# Swapping residues in a minibinder against a DUF6884 protein

The target was a DUF6884 domain-containing protein from Saccharothrix espanaensis: MSRTLFVIPCGAAKLSRPSPARTLYTGSMFQYCLTVVEEEAELSGTAGRSAAVRILSARHGLLDLDTHVEPYDRRMTDRDAVPTTVVADQLMPLAEAGDTDIHTFLPRPYLARLLAAHEMIEQRGHSIRVHDHYLGTRGIGYQRQVLATLRSTRGTDDSRAPWRRPVSDGQAEPGARSGSDG

The starting design was a 73-residue minibinder: MKLSKKELKKYGLSEKRSKELIKVAKNIGMSINKYLELRAKAKRKGLAVPLTYSKGKKYIALFNRKTSEYYKP

The two are predicted to dock like this:
Amino acid sequence: MSRTLFVIPCGAAKLSRPSPARTLYTGSMFQYCLTVVEEEAELSGTAGRSAAVRILSARHGLLDLDTHVEPYDRRMTDRDAVPTTVVADQLMPLAEAGDTDIHTFLPRPYLARLLAAHEMIEQRGHSIRVHDHYLGTRGIGYQRQVLATLRSTRGTDDSRAPWRRPVSDGQAEPGARSGSDG
Amino acid sequence: MKLSKKELKKYGLSEKRSKELIKVAKNIGMSINKYLELRAKAKRKGLAVPLTYSKGKKYIALFNRKTSEYYKP
């Protein structure tokens, strides 16, 4: 069975009491990202994939949405941020199961931590695919635009597009499908 | 490197945004014109264009959300 994990970042603004992770982070960007990404996870589930959403926390690593979490004050850039090994260990069950895609919606410090964990998983002899959806963004405004675009194109995806072939684990070939890419 | 005013108008870009996309294209080893055409084509087809990391490599993929399939650009 193919497995899909969506990963979103935690936020700085938090409730002052222990809360489910989905509720703990109160910032508007976090809540928007969660809303859009849960919609994507639901769509993936109706396509027959096992799909889940997790929060990458600067303190705890990957959190299930319903895990109760005490409020904390830590950024991914802090020296005491969650170690790469903790994140790698949290991903190992998915890596061992095989055929896993991780879709990330992460600003640079968070993406860097996840990619370091991904590298550890590959050194341990496993393969997962990590997809950075914030490529080419320079800040929160463009990241919100990526999320808005996902919502606006939900009903317009064309499964018969000429790009139907699965991507291999090798490098992509420029121009193979359209003939115009050179 | 800098896009002409004609190119900026063609892709609906500010000068500032074009500089960012030029950096992205350079980082992934793709010409800026090829990258912009890819983005425009993907937008017309409703496809996401993530950067994918797998087996020690990184590459641009097209993602169809309905089928959960990845394609070469």

The binder's first strand paired with the target's backbone at Val130 and Asp132, beside target His131 and His133. Its second helix met target Leu135 and Tyr142, while its third helix and nearby leucines lay against target Trp163.

All structures and binding changes here were computed, not observed. Each round applied swaps to the best design so far, called the reference.

## Round 1: A48R

Binder Ala48, in the first strand, grazed target His133. As a variant of the reference, A48R was predicted to be an equally effective binder and was set aside. Arginine hydrogen-bonded to His133 and reached target Leu150, but the cost of immobilizing a long side chain may have offset this.

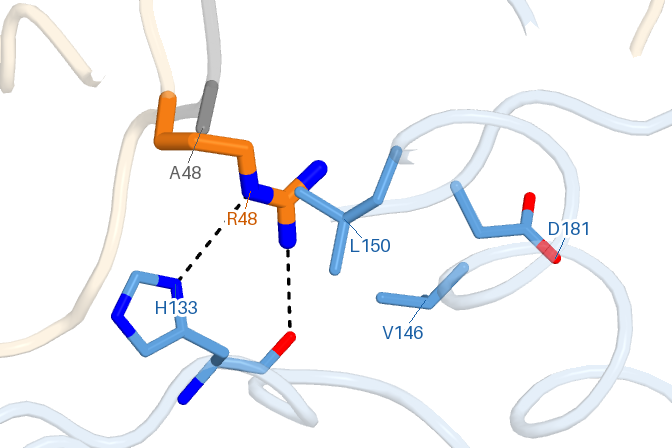
A48R near target His133 and Leu150, with the old side chain gray, the new one orange and target residues blue. In every panel, a dashed line is a polar contact in that particular model; some don't hold up in repeat predictions, and the text doesn't count them.

## Round 2: P50A/K66G/P73V

Binder Pro50, in the first strand, rested on target His131 and His133. In the binder's loops, Lys66 skimmed the target and Pro73 had no steady partner. Predicted binding by the variant far surpassed that of the reference, and all three swaps were kept.

Ala50 retained both histidines, Gly66 brushed the region around target Ser44, and Val73 stayed free. The binder shifted, bringing its Leu21 onto target Tyr142. Removing proline may have relaxed the strand, and glycine may have eased the loop's turn, but no swap could be credited alone.

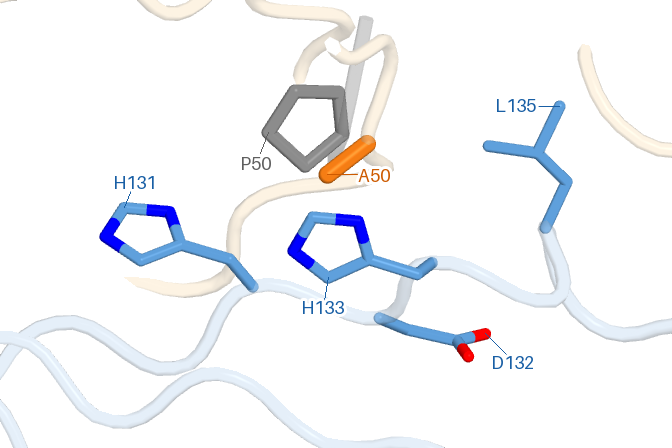
P50A beside target His131, Asp132, His133 and Leu135.

## Round 3: F63T

Binder Phe63, in the second strand, leaned on target His103 and His131. Given F63T, the binder was expected to bind about as well, so Phe63 stayed. Threonine kept only His103 in a shifted pose, suggesting that the ring was dispensable.

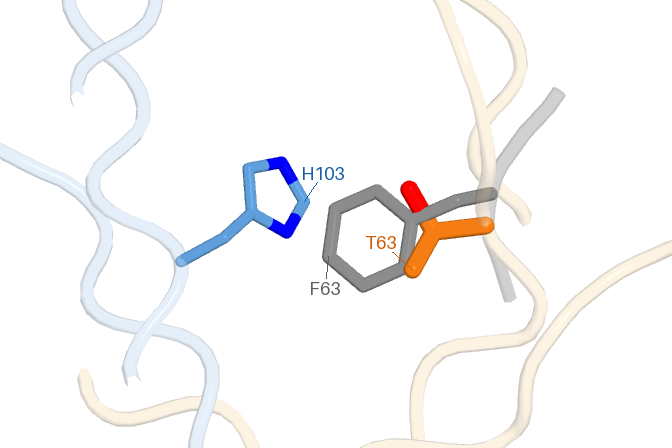
F63T beside target His103, with the old binder laid onto the new pose.

## Round 4: R44K

Binder Arg44, in the third helix, scarcely reached target Thr156. R44K versus the reference was a predicted tie, and the swap was dropped. Lysine kept the charge and the glancing contact, probably leaving little to distinguish them.

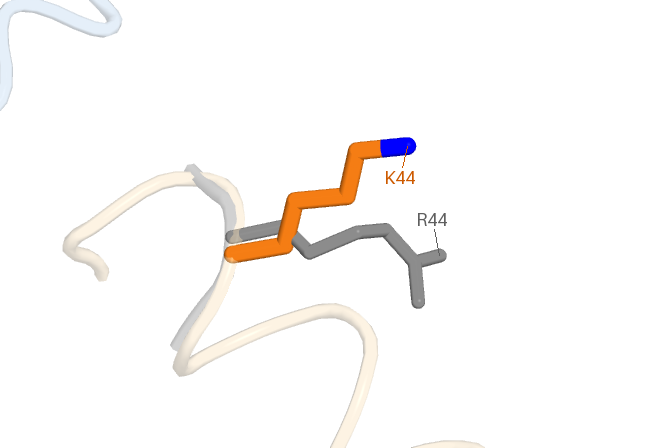
R44K, with no target residue close enough to draw.

## Round 5: T52S/S54E/Y70F

In the binder's strands, Thr52 hydrogen-bonded to target His131, while Ser54 and Tyr70 touched target Arg129. The variant was modelled as an equally effective binder and was not adopted. Ser52 and Phe70 preserved those contacts, and Glu54 added a salt bridge to Arg129. Such bridges compete with water, which may explain the lack of gain.

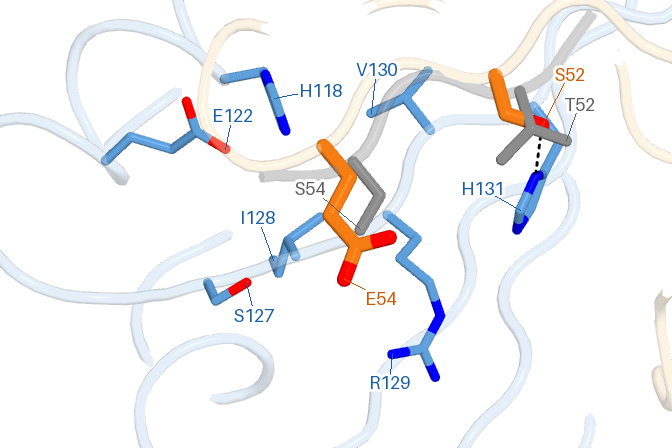
S54E and T52S near target Arg129, Val130 and His131.

## Round 6: A50Y

Binder Ala50 sat against target His131 and His133. Computed binding by the A50Y variant trailed that of the reference, so alanine remained. Tyrosine also reached target His103, but the pose moved and binder Leu47 lost target Trp163. The ring was probably too bulky for this spot.

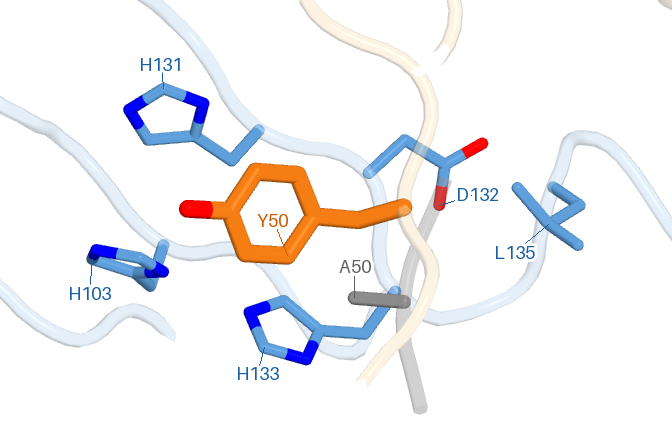
A50Y among target His103, His131 and His133.

## Round 7: K57T

Binder Lys57, in the second strand, had no lasting target contact. With K57T, the binder was expected to bind no differently, and the reference stood. The pose shifted, but threonine found no partner either, suggesting that this side chain mattered little.

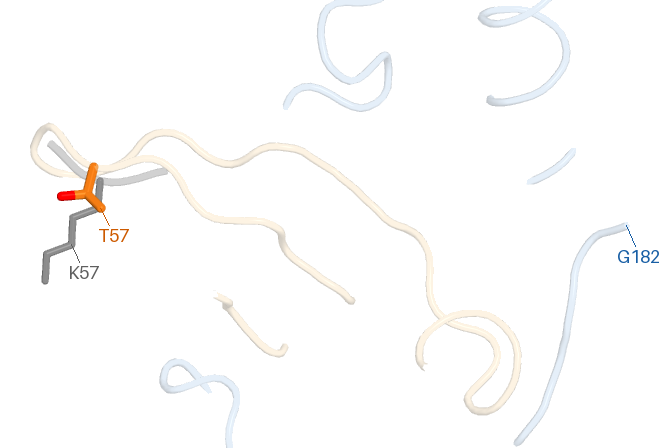
K57T with target Gly182.

## Round 8: G46Y/L51K/Y70F

Binder Gly46, in a loop, grazed target Thr153 and Thr156. Binder Leu51 paired with the backbone of target Asp132 and covered Leu135, while binder Tyr70 met target Arg129. Against this variant, the predicted advantage went to the reference by a large margin, and the swaps were discarded.

Tyr46 only brushed Thr153, and Phe70 moved to target Ala176. Lys51 kept the backbone bond but lost Leu135. Placing a charge beside that hydrophobic residue was a plausible cause, though losing the loop glycine could also have hurt.

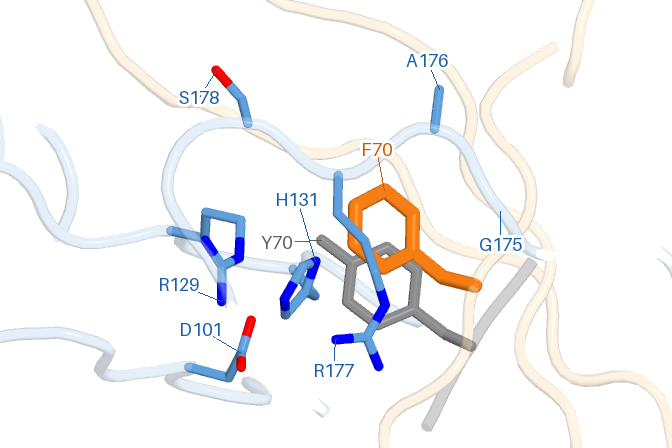
Y70F near target Arg129, His131 and Ala176.

## Round 9: F63I

Binder Phe63 still spanned target His103 and His131. The F63I variant was predicted to be a stronger binder and became the reference.

Isoleucine kept His131. Elsewhere, binder Ile28 and Val49 closed onto target Leu135, and binder Ser68 met target Asp101. Side chains branched near the backbone suit strands, but threonine shares that shape and had only tied, so isoleucine's greater hydrophobic surface probably mattered too.

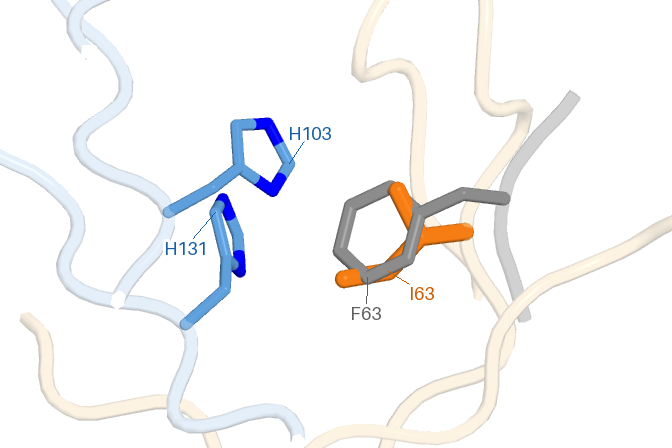
F63I beside target His103 and His131.

## Round 10: G46N/T67M/S68W

Binder Gly46 lay near target Thr153, and the backbone of binder Thr67 hydrogen-bonded to target Arg49. Binder Ser68, in the third strand, touched target Asp101 and hydrogen-bonded to His103. Predicted binding by the variant fell short of the reference, which was retained.

Asn46 settled on Thr153, Met67 traded its bond for contact with target Trp163, and Trp68 made only glancing contacts. The lost hydrogen bonds may have been responsible, although no swap was isolated.

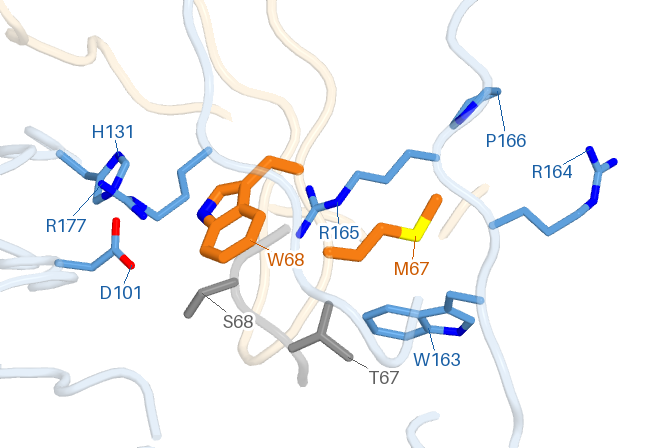
S68W and T67M near target Asp101 and Trp163, with the old binder laid onto the new pose.

## Round 11: E20P/I28M/K55Y

In the binder's second helix, Glu20 had no steady partner and Ile28 touched target Leu135. Binder Lys55, in a loop, bonded through its backbone to target Glu122. Given these swaps, the binder was expected to bind worse, so none was kept.

Met28 and Tyr55 preserved those contacts, with Tyr55 adding target Ser127, while Pro20 grazed target Tyr142 and Gln145. Proline may have disturbed the helix, since nearby binder Arg17 and Val24 lost contacts, but the other swaps could have contributed.

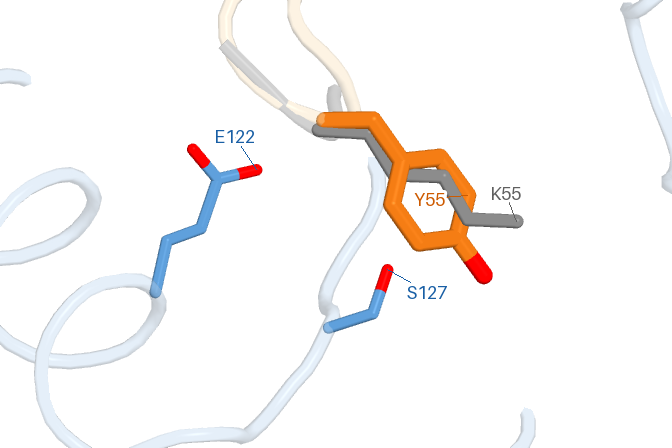
K55Y beside target Glu122 and Ser127.

## Round 12: A50P/I63M/S68P

Binder Ala50 and Ile63 both touched target His131, and binder Ser68 engaged target Asp101 and His103. The computed comparison with the reference was a tie, and nothing was carried forward.

In a shifted pose, Pro50 added target His133 and Met63 added His103, while Pro68 lost serine's partners. Gains and losses may have cancelled. Proline's return without a net penalty also cautioned against crediting round 2 to P50A alone.

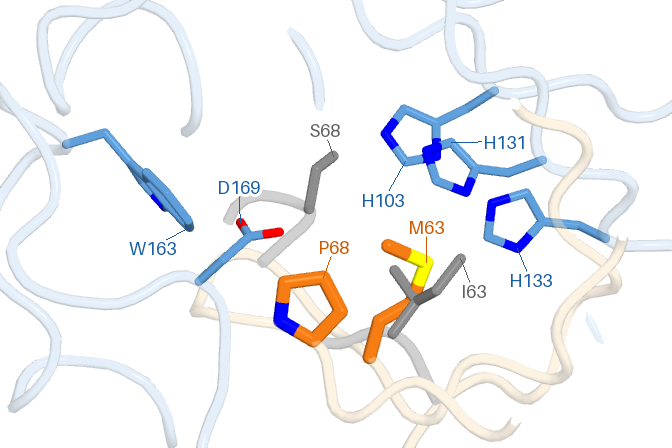
S68P and I63M near target His103, His131 and Trp163, with the old binder laid onto the new pose.

## Round 13: Y70F

Binder Tyr70, in the third strand, now lay against target Arg129, His131, Pro174 and Gly175. The Y70F variant was predicted to be an equally good binder, and tyrosine stayed. Phenylalanine held Arg129 and His131 and met target Ala176, suggesting that the hydroxyl contributed little.

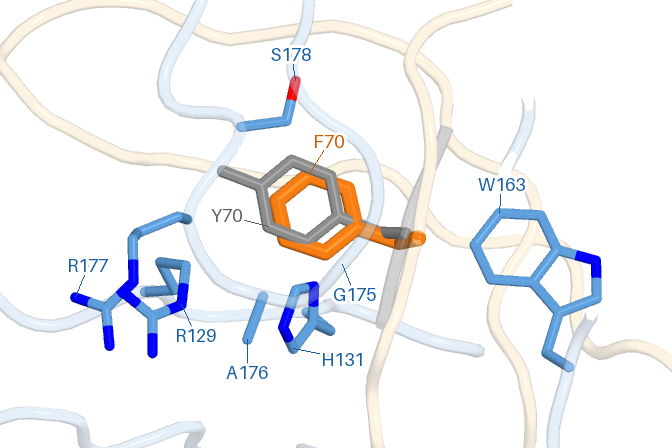
Y70F beside target Arg129, His131 and Ala176.

## Round 14: A48I/A50E/N64L

In the binder's strands, Ala48 grazed target His133, Ala50 rested on target His131, and Asn64 skimmed target Arg164. Modelled binding by the variant trailed that of the reference, and the swaps were dropped.

Ile48 reached target Leu150, Glu50 hydrogen-bonded to His131, and Leu64 remained peripheral. However, binder Thr67 and Ser68 lost their hydrogen bonds. Crowding at position 50 would fit the earlier tyrosine result, though this round could not establish it.

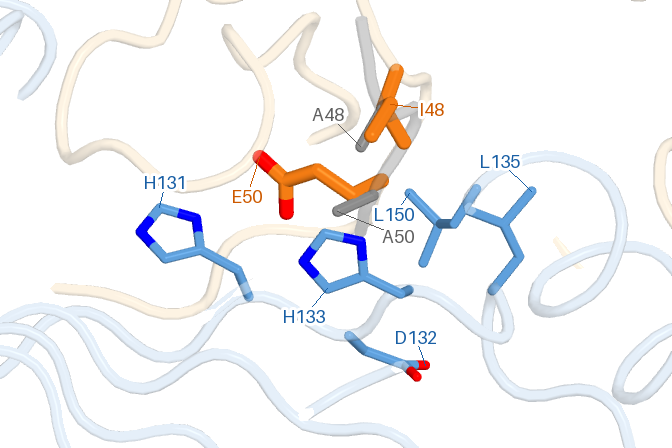
A50E and A48I near target His131, His133 and Leu150.

## Round 15: A48G

Binder Ala48 had only its faint contact with target His133. With A48G, the binder was expected to bind worse, so alanine was kept. Glycine had no steady contact, and binder Arg65 lost its bonds to the backbone of target Leu150 and Thr153. Since arginine had been tolerated here, glycine's flexibility may have loosened the strand.

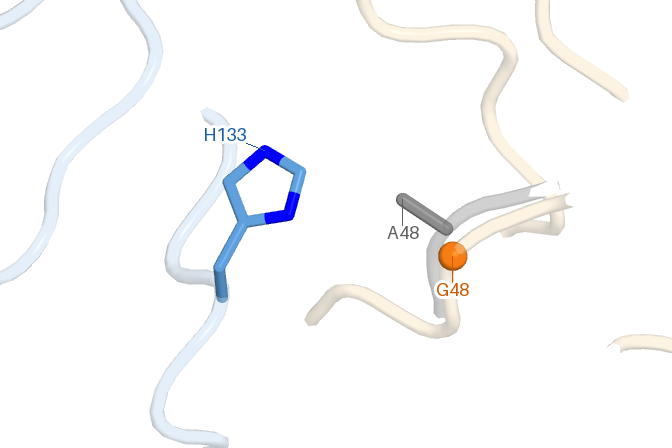
A48G beside target His133.

## Round 16: Y70Q

Binder Tyr70 bridged target Arg129 and His131 to the target loop at Pro174 and Gly175. Y70Q versus the reference was a predicted tie, and the swap was not kept. Glutamine retained only His131, suggesting that the ring's wider contacts added little.

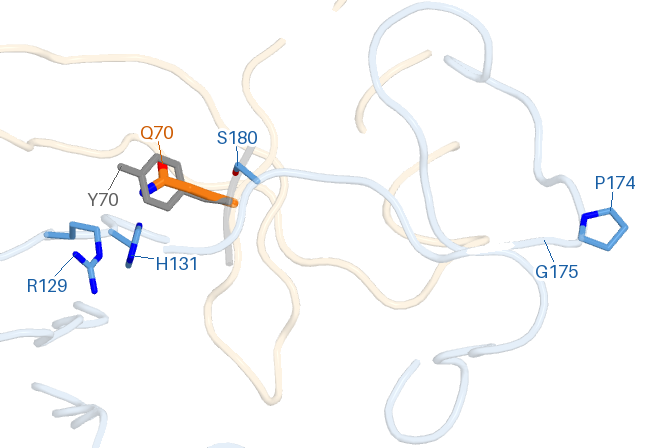
Y70Q near target Arg129, His131, Pro174 and Gly175.

## The final design: P50A/F63I/K66G/P73V

The best design combined the swaps from rounds 2 and 9. It had a confidently modelled interface and was predicted to bind far better than the start.

Its sequence was: MKLSKKELKKYGLSEKRSKELIKVAKNIGMSINKYLELRAKAKRKGLAVALTYSKGKKYIALINRGTSEYYKV

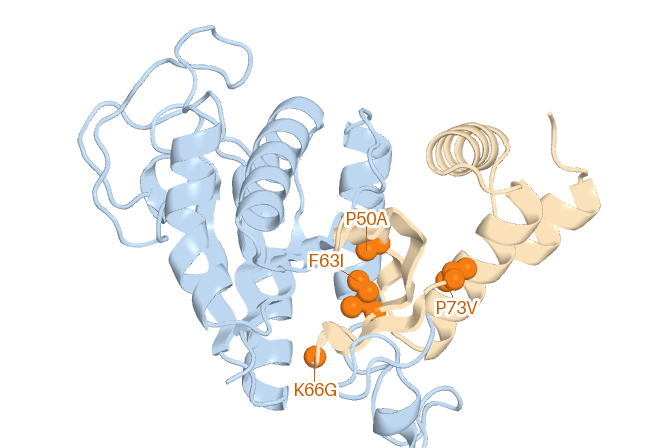
The final complex, with the target pale blue, the binder pale orange and side chains that differ from the start as orange spheres.

## What this target wants from a binder

The predictions favored a strand pairing binder Leu51 and Tyr53 with the backbone of target Asp132 and Val130, with a hydroxyl at binder position 52 for target His131. Hydrophobic binder residues Val24, Ile28, Val49 and Leu51 surrounded target Leu135, while binder Leu47, Leu62 and Tyr71 met target Trp163. Binder Arg65 supplied a salt bridge to target Glu40. Most of these positions were never varied, so their roles rested on the modelled structure.

Among the binder positions tested, the predictions favored a compact residue at 50, isoleucine over phenylalanine at 63, and keeping Gly66, Thr67 and Ser68 with their hydrogen bonds to the target. Positions 44, 54, 57 and 70 tolerated the alternatives tried.

The predictions disfavored glycine at 48 and tyrosine at 50. Proline at 20, glutamate at 50, lysine at 51, tryptophan at 68 and replacements for Gly46 were suspect, but were tested only in combinations. An added hydrogen bond or salt bridge did not by itself ensure better predicted binding.